Designing a nanobody against hyaluronan and proteoglycan link protein 2

The target is the Ig-like V-type domain of human hyaluronan and proteoglycan link protein 2. The site is mostly strand surface, mixing charged and nonpolar side chains.

Target sequence: PHYLLPPIHEVIHSHRGATATLPCVLGTTPPSYKVRWSKVEPGELRETLILITNGLHARGYGPLGGRARMRRGHRLDASLVIAGVRLEDEGRYRCELINGIEDESVALTLS

Starting nanobody: QVQLVESGGGLVQPGRSLRLSCAASGYRVSGGRTAWYRQAPGKQRELVASIYTDGDTFYADSVKGRFTISRDNGKNTVYLQMNSLKPEDTAVYYCNVRSYDYWGQGTQVTVSS

In silico complex, binder last:
Amino acid sequence: PHYLLPPIHEVIHSHRGATATLPCVLGTTPPSYKVRWSKVEPGELRETLILITNGLHARGYGPLGGRARMRRGHRLDASLVIAGVRLEDEGRYRCELINGIEDESVALTLS
Amino acid sequence: QVQLVESGGGLVQPGRSLRLSCAASGYRVSGGRTAWYRQAPGKQRELVASIYTDGDTFYADSVKGRFTISRDNGKNTVYLQMNSLKPEDTAVYYCNVRSYDYWGQGTQVTVSS
């Protein structure tokens, strides 16, 4: 993994109604990329797509997609912002970067 | 427990085709990212293709236009259609599920005249 920086904290603490930021930061810009955010469902047997971006545009998906956005429309900052946090949002999240040779990912917990 | 079983490998001449299958049990292939990797003797394992929950796909440059990854949710199976095979495609091909780091045992593909 050459692009994604490891997050400083892998557990992000929040409370109902707050805005939570899940960091996913690149150290340098790949020539072409796609970032996918997903939630790992309880039991860790499936993942639900939240948001996709190609660095220019972002598209939200599913029930969480309407409350989620990119922190900045910025090439090095693919962090996910969840507005109005609910109890059901608790859990594990994955940021995946696809760069043409190997895809990279980081995983975080929202508590 | 999750099992991934690859099949469909074999010895073929250059220019021919093979279809690999990754049959899953204990895991729904529609529920996460599934990928094919390959490893040739003396080389590092490399990503070949991925399919994601929404059906979107990714291919390594070395196989674009020749290989196609697909998924049959009813059969709980992920496929790799490999066309226009070249000697450099010779490797053991592995199926992988990222979320749980499960791997199959691999299937050998040999492309040789």
């Amino acid at each position: 993994p050459h692009y994604l920086l490891p997050p400083i904290h892998e557990v992000i603490h929040s409370h109902r109604g707050a805005t939570a930021t899940l960091p996913c930061v690149l150290g340098t810009t790949p020539p072409s990329y796609k970032v996918r955010w997903s939630k790992v469902e309880p039991g860790e047997l499936r993942e639900t797509l939240i948001l996709i971006t190609n660095g220019l545009h972002a598209r939200g998906y599913g029930p969480l997609g309407g409350r989620a956005r990119m922190r900045r429309g910025h090439r090095l900052d693919a962090s996910l912002v969840i507005a109005g946090v609910r109890l059901e949002d608790e859990g594990r999240y994955r940021c995946e970067l696809i760069n043409g040779i190997e895809d990279e990912s980081v995983a975080l917990t929202l508590s | 427990q999750v099992q991934l079983v690859e099949s469909g490998g074999g010895l073929v001449q250059p220019g021919r085709s093979l279809r690999l299958s990754c049959a899953a049990s204990g895991y729904r292939v529609s529920g996460g990212r599934t990928a094919w990797y390959r490893q040739a003797p003396g080389k590092q394992r490399e990503l070949v293709a991925s399919i994601y929950t929404d059906g979107d796909t990714f291919y390594a440059d070395s196989v674009k236009g020749r290989f196609t990854i697909s998924r049959d949710n009813g059969k709980n199976t992920v496929y790799l259609q490999m066309n226009s095979l070249k000697p450099e495609d010779t490797a053991v091909y592995y199926c992988n599920v990222r979320s749980y780091d499960y791997w199959g045992q691999g299937t050998q593909v040999t492309v040789s005249s």

Numbering runs sequentially along each chain, without an antibody scheme. At the start, the binder's CDR1 lies against target L45 and E47, CDR2 against target K34, R36 and I98, and CDR3 against target L45 to E47, E96 and D103. Every structure and every change in binding here is computed rather than measured. Swaps are always in the binder, and each variant is compared with the baseline, the best design so far.

1. Is Y52F/D54G/D56R predicted to enhance affinity, reduce it or leave it alone? Reduce it, and no reliable pose emerges. In CDR2, binder Y52 hydrogen-bonds to target D103, while the two aspartates form salt bridges with target R36, D56 also reaching K34. Removing both acids and setting arginine beside positive residues probably hurts, though the swaps are not separated.

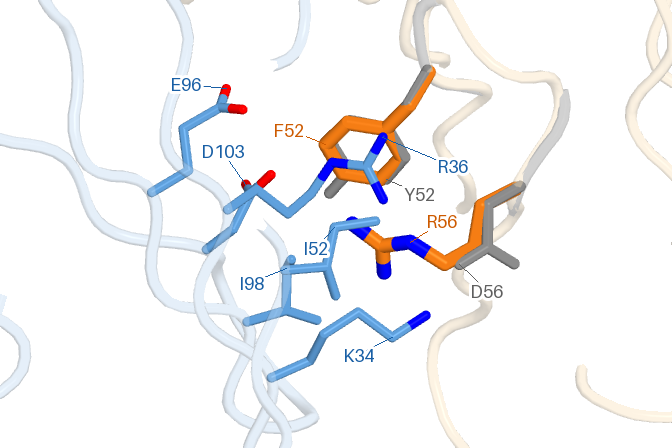
Y52F and D56R laid onto the earlier pose near target K34, R36 and D103, with old side chains gray, new ones orange and target residues blue. Here and below, any dashes link polar atoms that lie close in one sampled model; the text counts only contacts that most of the models share.

2. After G31S/Y52F/Y100W, is the binder expected to attach better? No, about as before. Binder S31 keeps the backbone bond to target E47 and adds contact with R46. Binder F52 still lies against target R36 and I98 but loses E96 and D103. Tryptophan spreads from target L45 onto V40, R46 and E47, without the backbone bond to R46. Gains and losses may cancel.

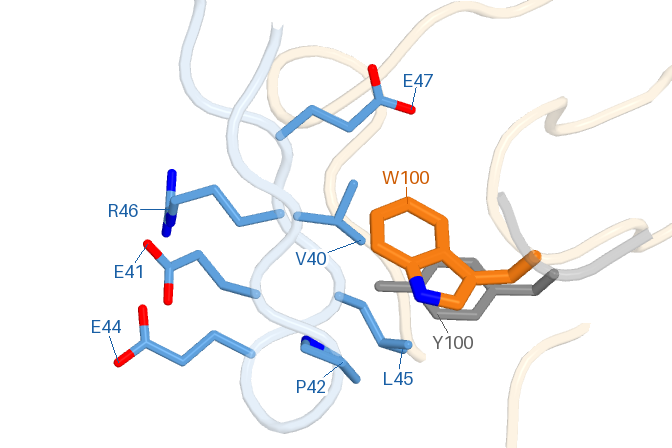
Y100W beside target V40, L45, R46 and E47.

3. Does Y27R/D56E/S99Q bind more tightly in the model? No, less tightly, and its placement is uncertain. It puts a charge where binder Y27 rests on nonpolar target L45, lengthens the acid facing target K34 and R36, and enlarges the serine bonded to target E47. Any of these could be responsible.

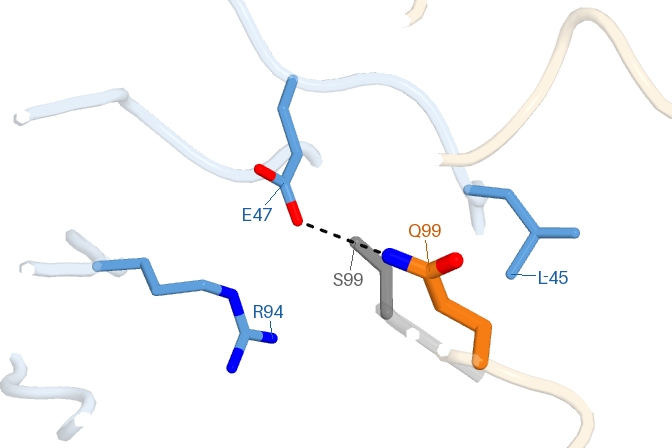
S99Q near target L45, E47 and R94.

4. Where is D54F predicted to stand against the baseline? Behind it, with no dependable pose. Phenylalanine cannot make the salt bridge that binder D54 forms with target R36. This lone swap suggests that the position needs its small, negative side chain.

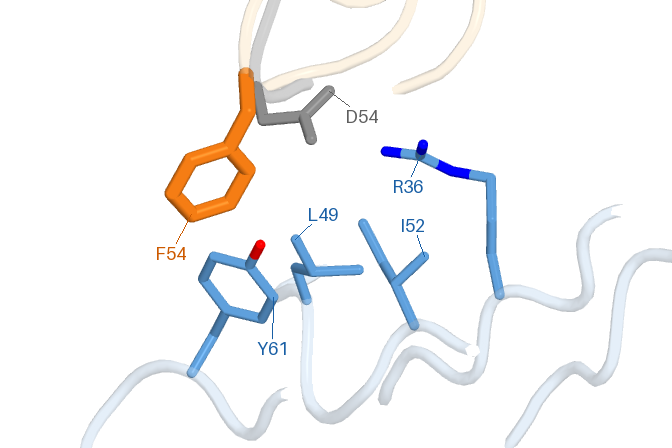
D54F laid onto the earlier pose near target R36 and L49.

5. How should we class the computed effect of Y52I? Affinity-reducing, with the pose unresolved. Binder Y52 lies against target R36, E96 and I98. Phenylalanine was tolerated here alongside other swaps, so the likelier loss is the flat ring, which can stack against arginine as branched isoleucine cannot.

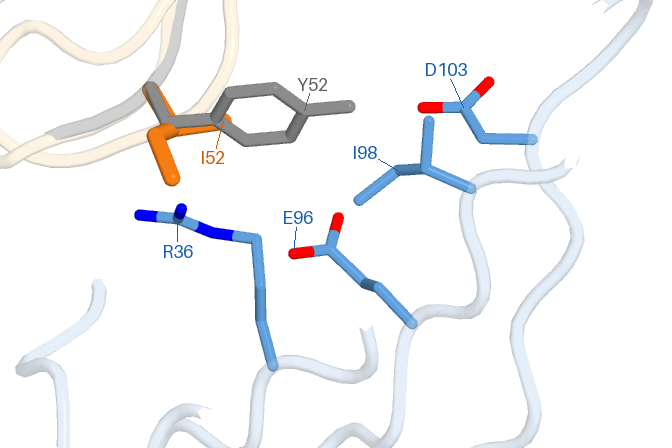
Y52I laid onto the earlier pose among target R36, E96, I98 and D103.

6. With T53I/D54Q/Y100S, should the binder attach better? No, less well by prediction, and without a trustworthy pose. Binder T53 only grazes the target. The other swaps remove the charge paired with target R36 and the ring covering target L45, both plausible costs.

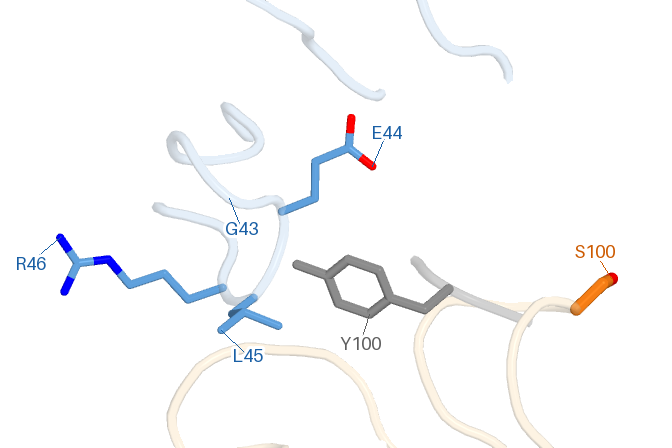
Y100S laid onto the earlier pose near target L45 and R46.

7. Is D56E expected to bind more tightly than the baseline? No, less tightly, and the model cannot place it with confidence. Glutamate keeps the negative charge and adds just one carbon. The salt bridges from binder D56 to target K34 and R36 therefore seem to depend on reach as well as charge.

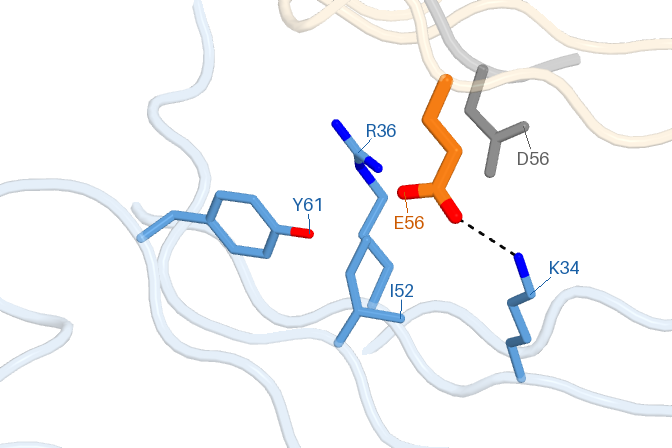
D56E near target K34 and R36.

8. Where does the prediction put G31N/F58N/S99Y? Ahead, and it becomes the baseline. Binder N31 adds contact with target R46 while keeping the backbone bond to E47. Binder N58 retains target I98 but releases G100. In CDR3, Y99 trades serine's bond to target E47 for packing against V40, P42 and R94, and binder R33 gains a salt bridge to target E96. The broader packing may help, but no swap can take sole credit.

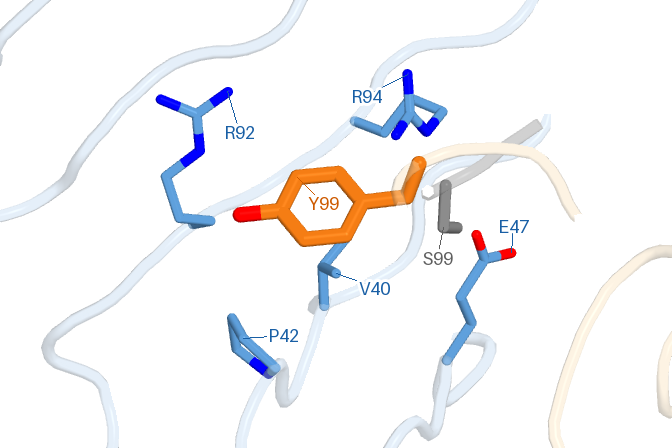
S99Y near target V40, P42, E47 and R94.

9. Does D56W raise, lower or preserve predicted affinity? It lowers it. Tryptophan gives up the salt bridge to target K34 and settles against target R36, L49, I52 and I98. The pose shifts: binder T53 and D54 gain backbone partners, but CDR1 loses contacts with target L45, R46 and E47. The new packing apparently does not repay those losses.

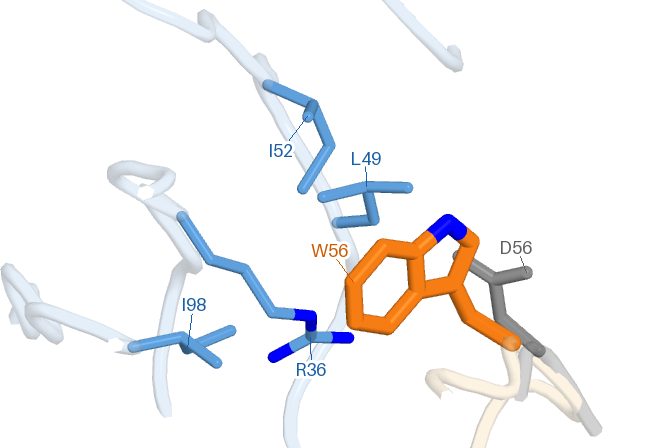
D56W near target R36, L49, I52 and I98, with the old binder laid onto the new pose.

10. Does Y99R make the modelled binder attach better? No, far less well, leaving no credible pose. In this baseline, binder Y99 rests on target V40, P42 and R94. A flexible positive chain may suit these particular surroundings poorly, with two nonpolar neighbours and one of like charge.

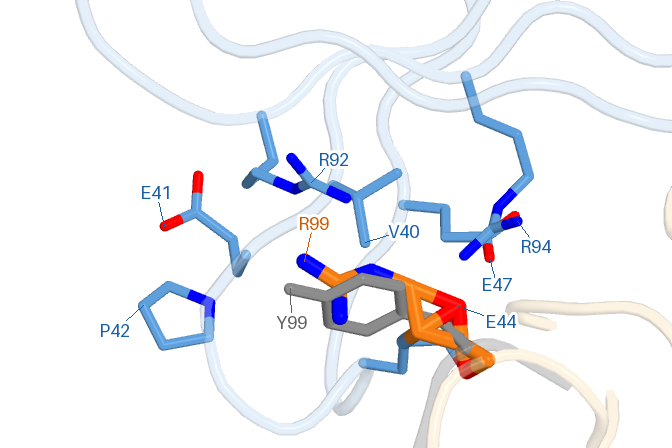
Y99R near target V40, P42 and R94.

11. Is binding predicted to be tighter with N31G/Y99S/Y100G? No, less tight, with the pose in doubt. Two swaps undo recent changes, and the third strips the ring from binder Y100, which now touches target V40, P42 and L45. Losing both CDR3 rings probably leaves this nonpolar patch uncovered.

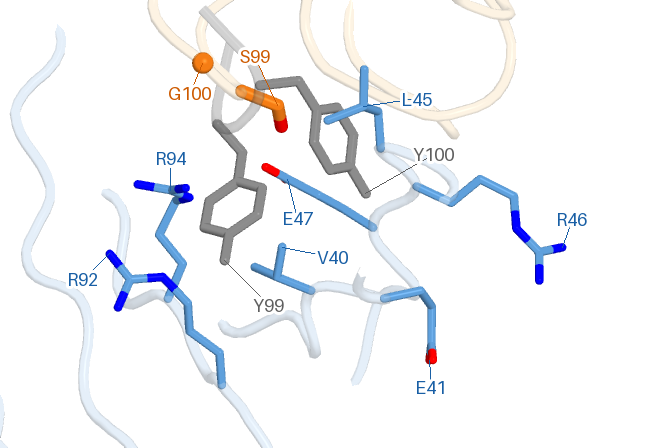
Y99S and Y100G near target V40, L45, R46 and R94.

12. Where should Y52N/R98N/Y99E stand? Far behind in the prediction, and no convincing pose is found. The binder loses its ring against target R36, the salt bridges from its R98 to target E96 and D103, and its ring against target V40 and P42. We cannot divide the cost among them.

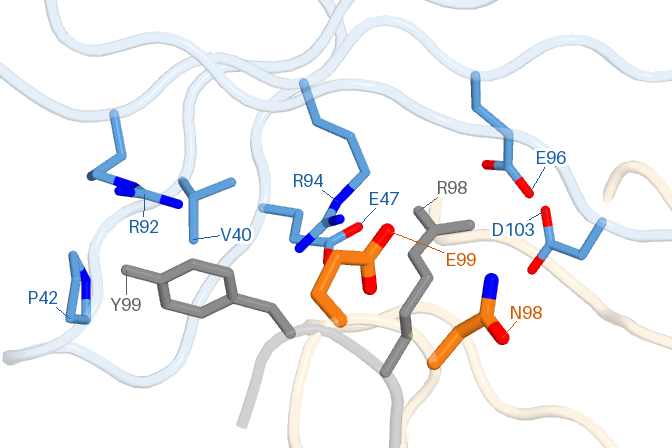
Y99E and R98N laid onto the earlier pose near target R94, E96 and D103.

13. Is Y100M computed to be affinity-enhancing, reducing or neutral? Neutral. Methionine keeps the contact with target L45 but gives up V40, P42 and hydrogen bonds to the backbone of E41 and R46. Covering the leucine may be this position's main job.

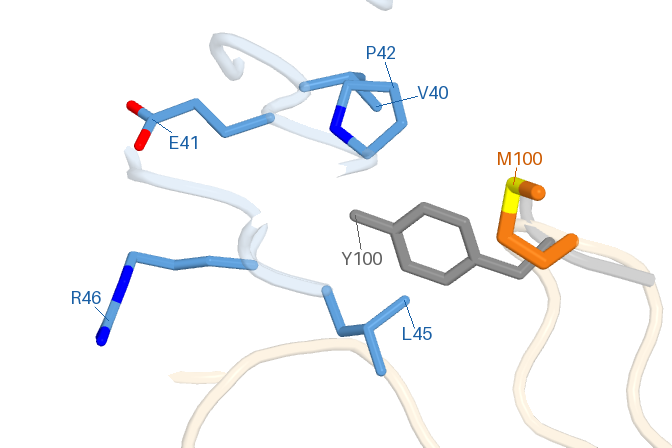
Y100M near target V40, P42 and L45.

14. After Y52N/T53S/Y100P, is attachment expected to improve? No, it is much poorer, and the pose cannot be trusted. Binder T53 makes little contact to begin with. Asparagine removes the ring beside target R36 and E96, while proline constrains CDR3 and offers less reach toward target L45. Either could matter.

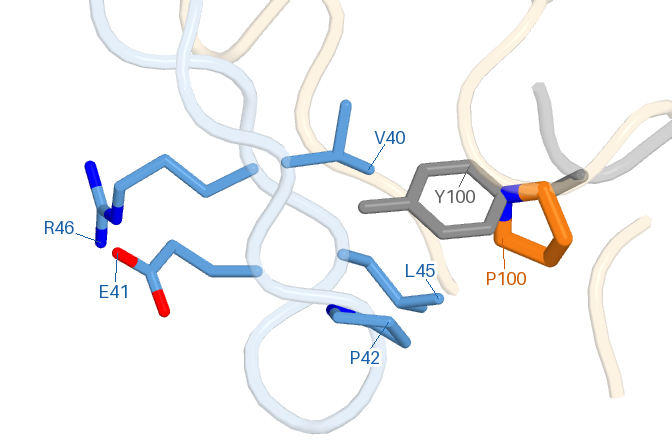
Y100P laid onto the earlier pose near target P42, L45 and R46.

15. Does the model have D54N/Y59W/Y100Q binding more tightly? No, far less tightly, without a settled pose. Binder Y59 only brushes target G100. Asparagine keeps aspartate's shape but loses the charge facing target R36, and glutamine brings a polar tip to target L45. Both are suspects, neither tested alone.

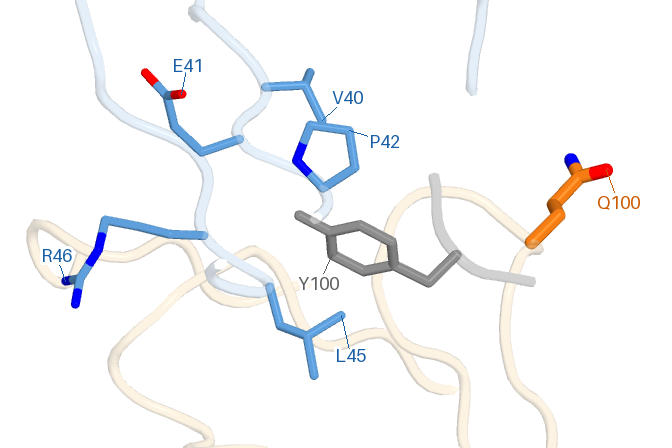
Y100Q laid onto the earlier pose near target V40, P42 and L45.

16. Where does G32I fall in predicted binding? Ahead, so we carry it forward. In CDR1, glycine hardly reaches target E47, whereas isoleucine packs against both L45 and E47, probably filling a gap. Binder Y99 also leaves target V40, gaining contact with S105 and a hydrogen bond to E96. The contacts from binder L47 to target D103 and binder Y52 to target E96 lapse.

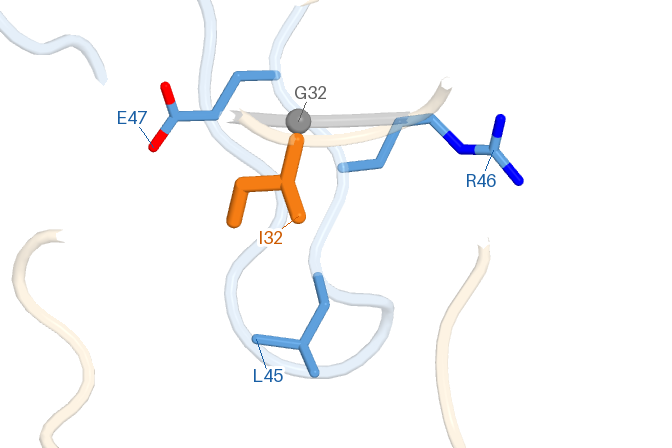
G32I beside target L45, R46 and E47.

17. How do we categorise Y52H/T53P/R98G? Affinity-enhancing by prediction, and it is our new baseline. Binder H52 keeps an aromatic ring, gives up target I98, and hydrogen-bonds to target R36 and E96. Binder P53 now packs against target E47. Binder R98 had become peripheral, and the glycine replacing it bonds through its backbone to target R94. A small polar ring plausibly suits the space between opposite charges, but the gain belongs to the trio.

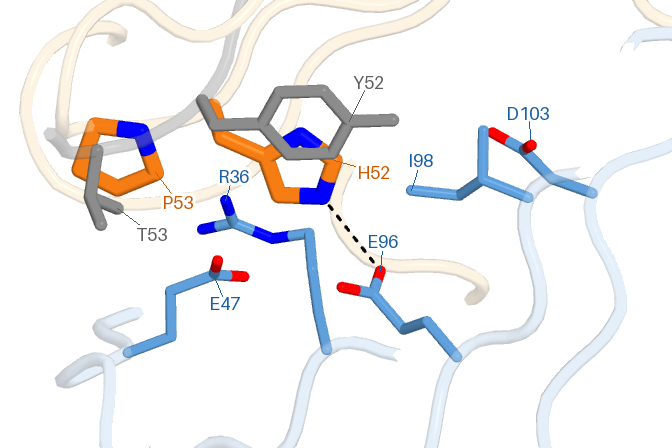
Y52H and T53P among target R36, E47 and E96.

18. Is the binder predicted to attach better after R33T? No, less well. Threonine keeps the backbone bond to target E47 and adds another hydrogen bond there, but loses the salt bridge to target D103. Binder Y99 also slips off target D103 and S105. Arginine's length and charge seem worth more than the extra bond.

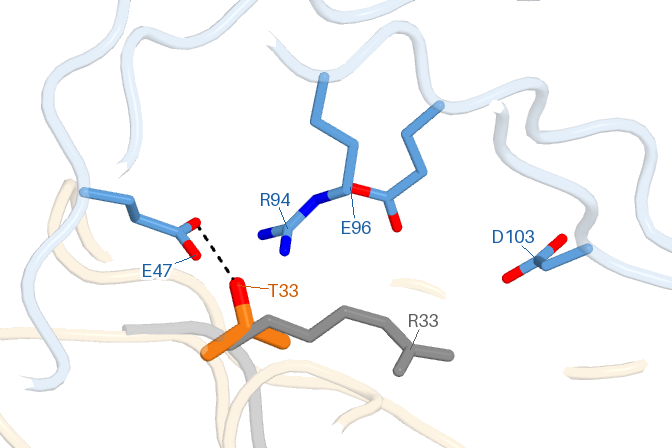
R33T near target E47, E96 and D103.

19. On this baseline, is Y99R expected to bind more tightly? No, just as tightly, so tyrosine stays. Arginine keeps the packing against target R94, E96 and S105 and forms salt bridges to E96 and D103, perhaps offsetting repulsion from R94. The same swap was costly in variant 10, but this position has since moved toward acidic partners, and binder R98 is gone.

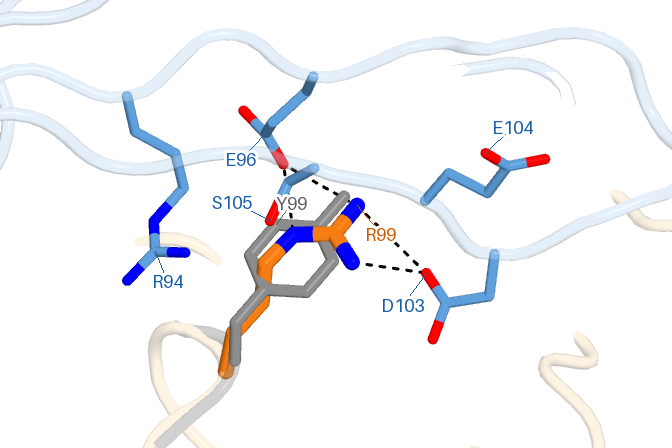
Y99R among target R94, E96, D103 and S105.

The best design is variant 17, which carries G31N/G32I/Y52H/T53P/F58N/R98G/S99Y. It is predicted to bind far better than the start, with a confidently modelled interface.

Final nanobody: QVQLVESGGGLVQPGRSLRLSCAASGYRVSNIRTAWYRQAPGKQRELVASIHPDGDTNYADSVKGRFTISRDNGKNTVYLQMNSLKPEDTAVYYCNVGYYDYWGQGTQVTVSS

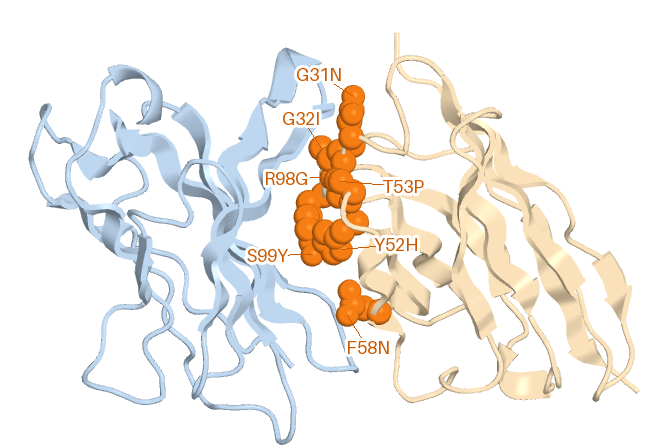
The final complex, with the target pale blue, the binder pale orange and side chains that differ from the start as orange spheres.

So what does this target want? At target K34 and R36, the predictions favor aspartates at binder positions 54 and 56, with an aromatic ring at 52. Around target L45, they favor nonpolar cover from binder Y27, I32 and a sizeable side chain at 100, while binder N31 and R33 hold the backbone of target E47. At target R94, E96 and D103, they favor arginine at binder 33 and tyrosine at 99, where arginine serves only in the later setting. Binder N31, H52, P53, N58 and G98 are supported only as parts of combinations.

The predictions argue against replacing either CDR2 aspartate, even D56 with glutamate, against losing the ring at binder 52, and against trading away the salt bridge from binder R33. Small or polar residues at binder 100 also look unpromising, though they appear only alongside other swaps.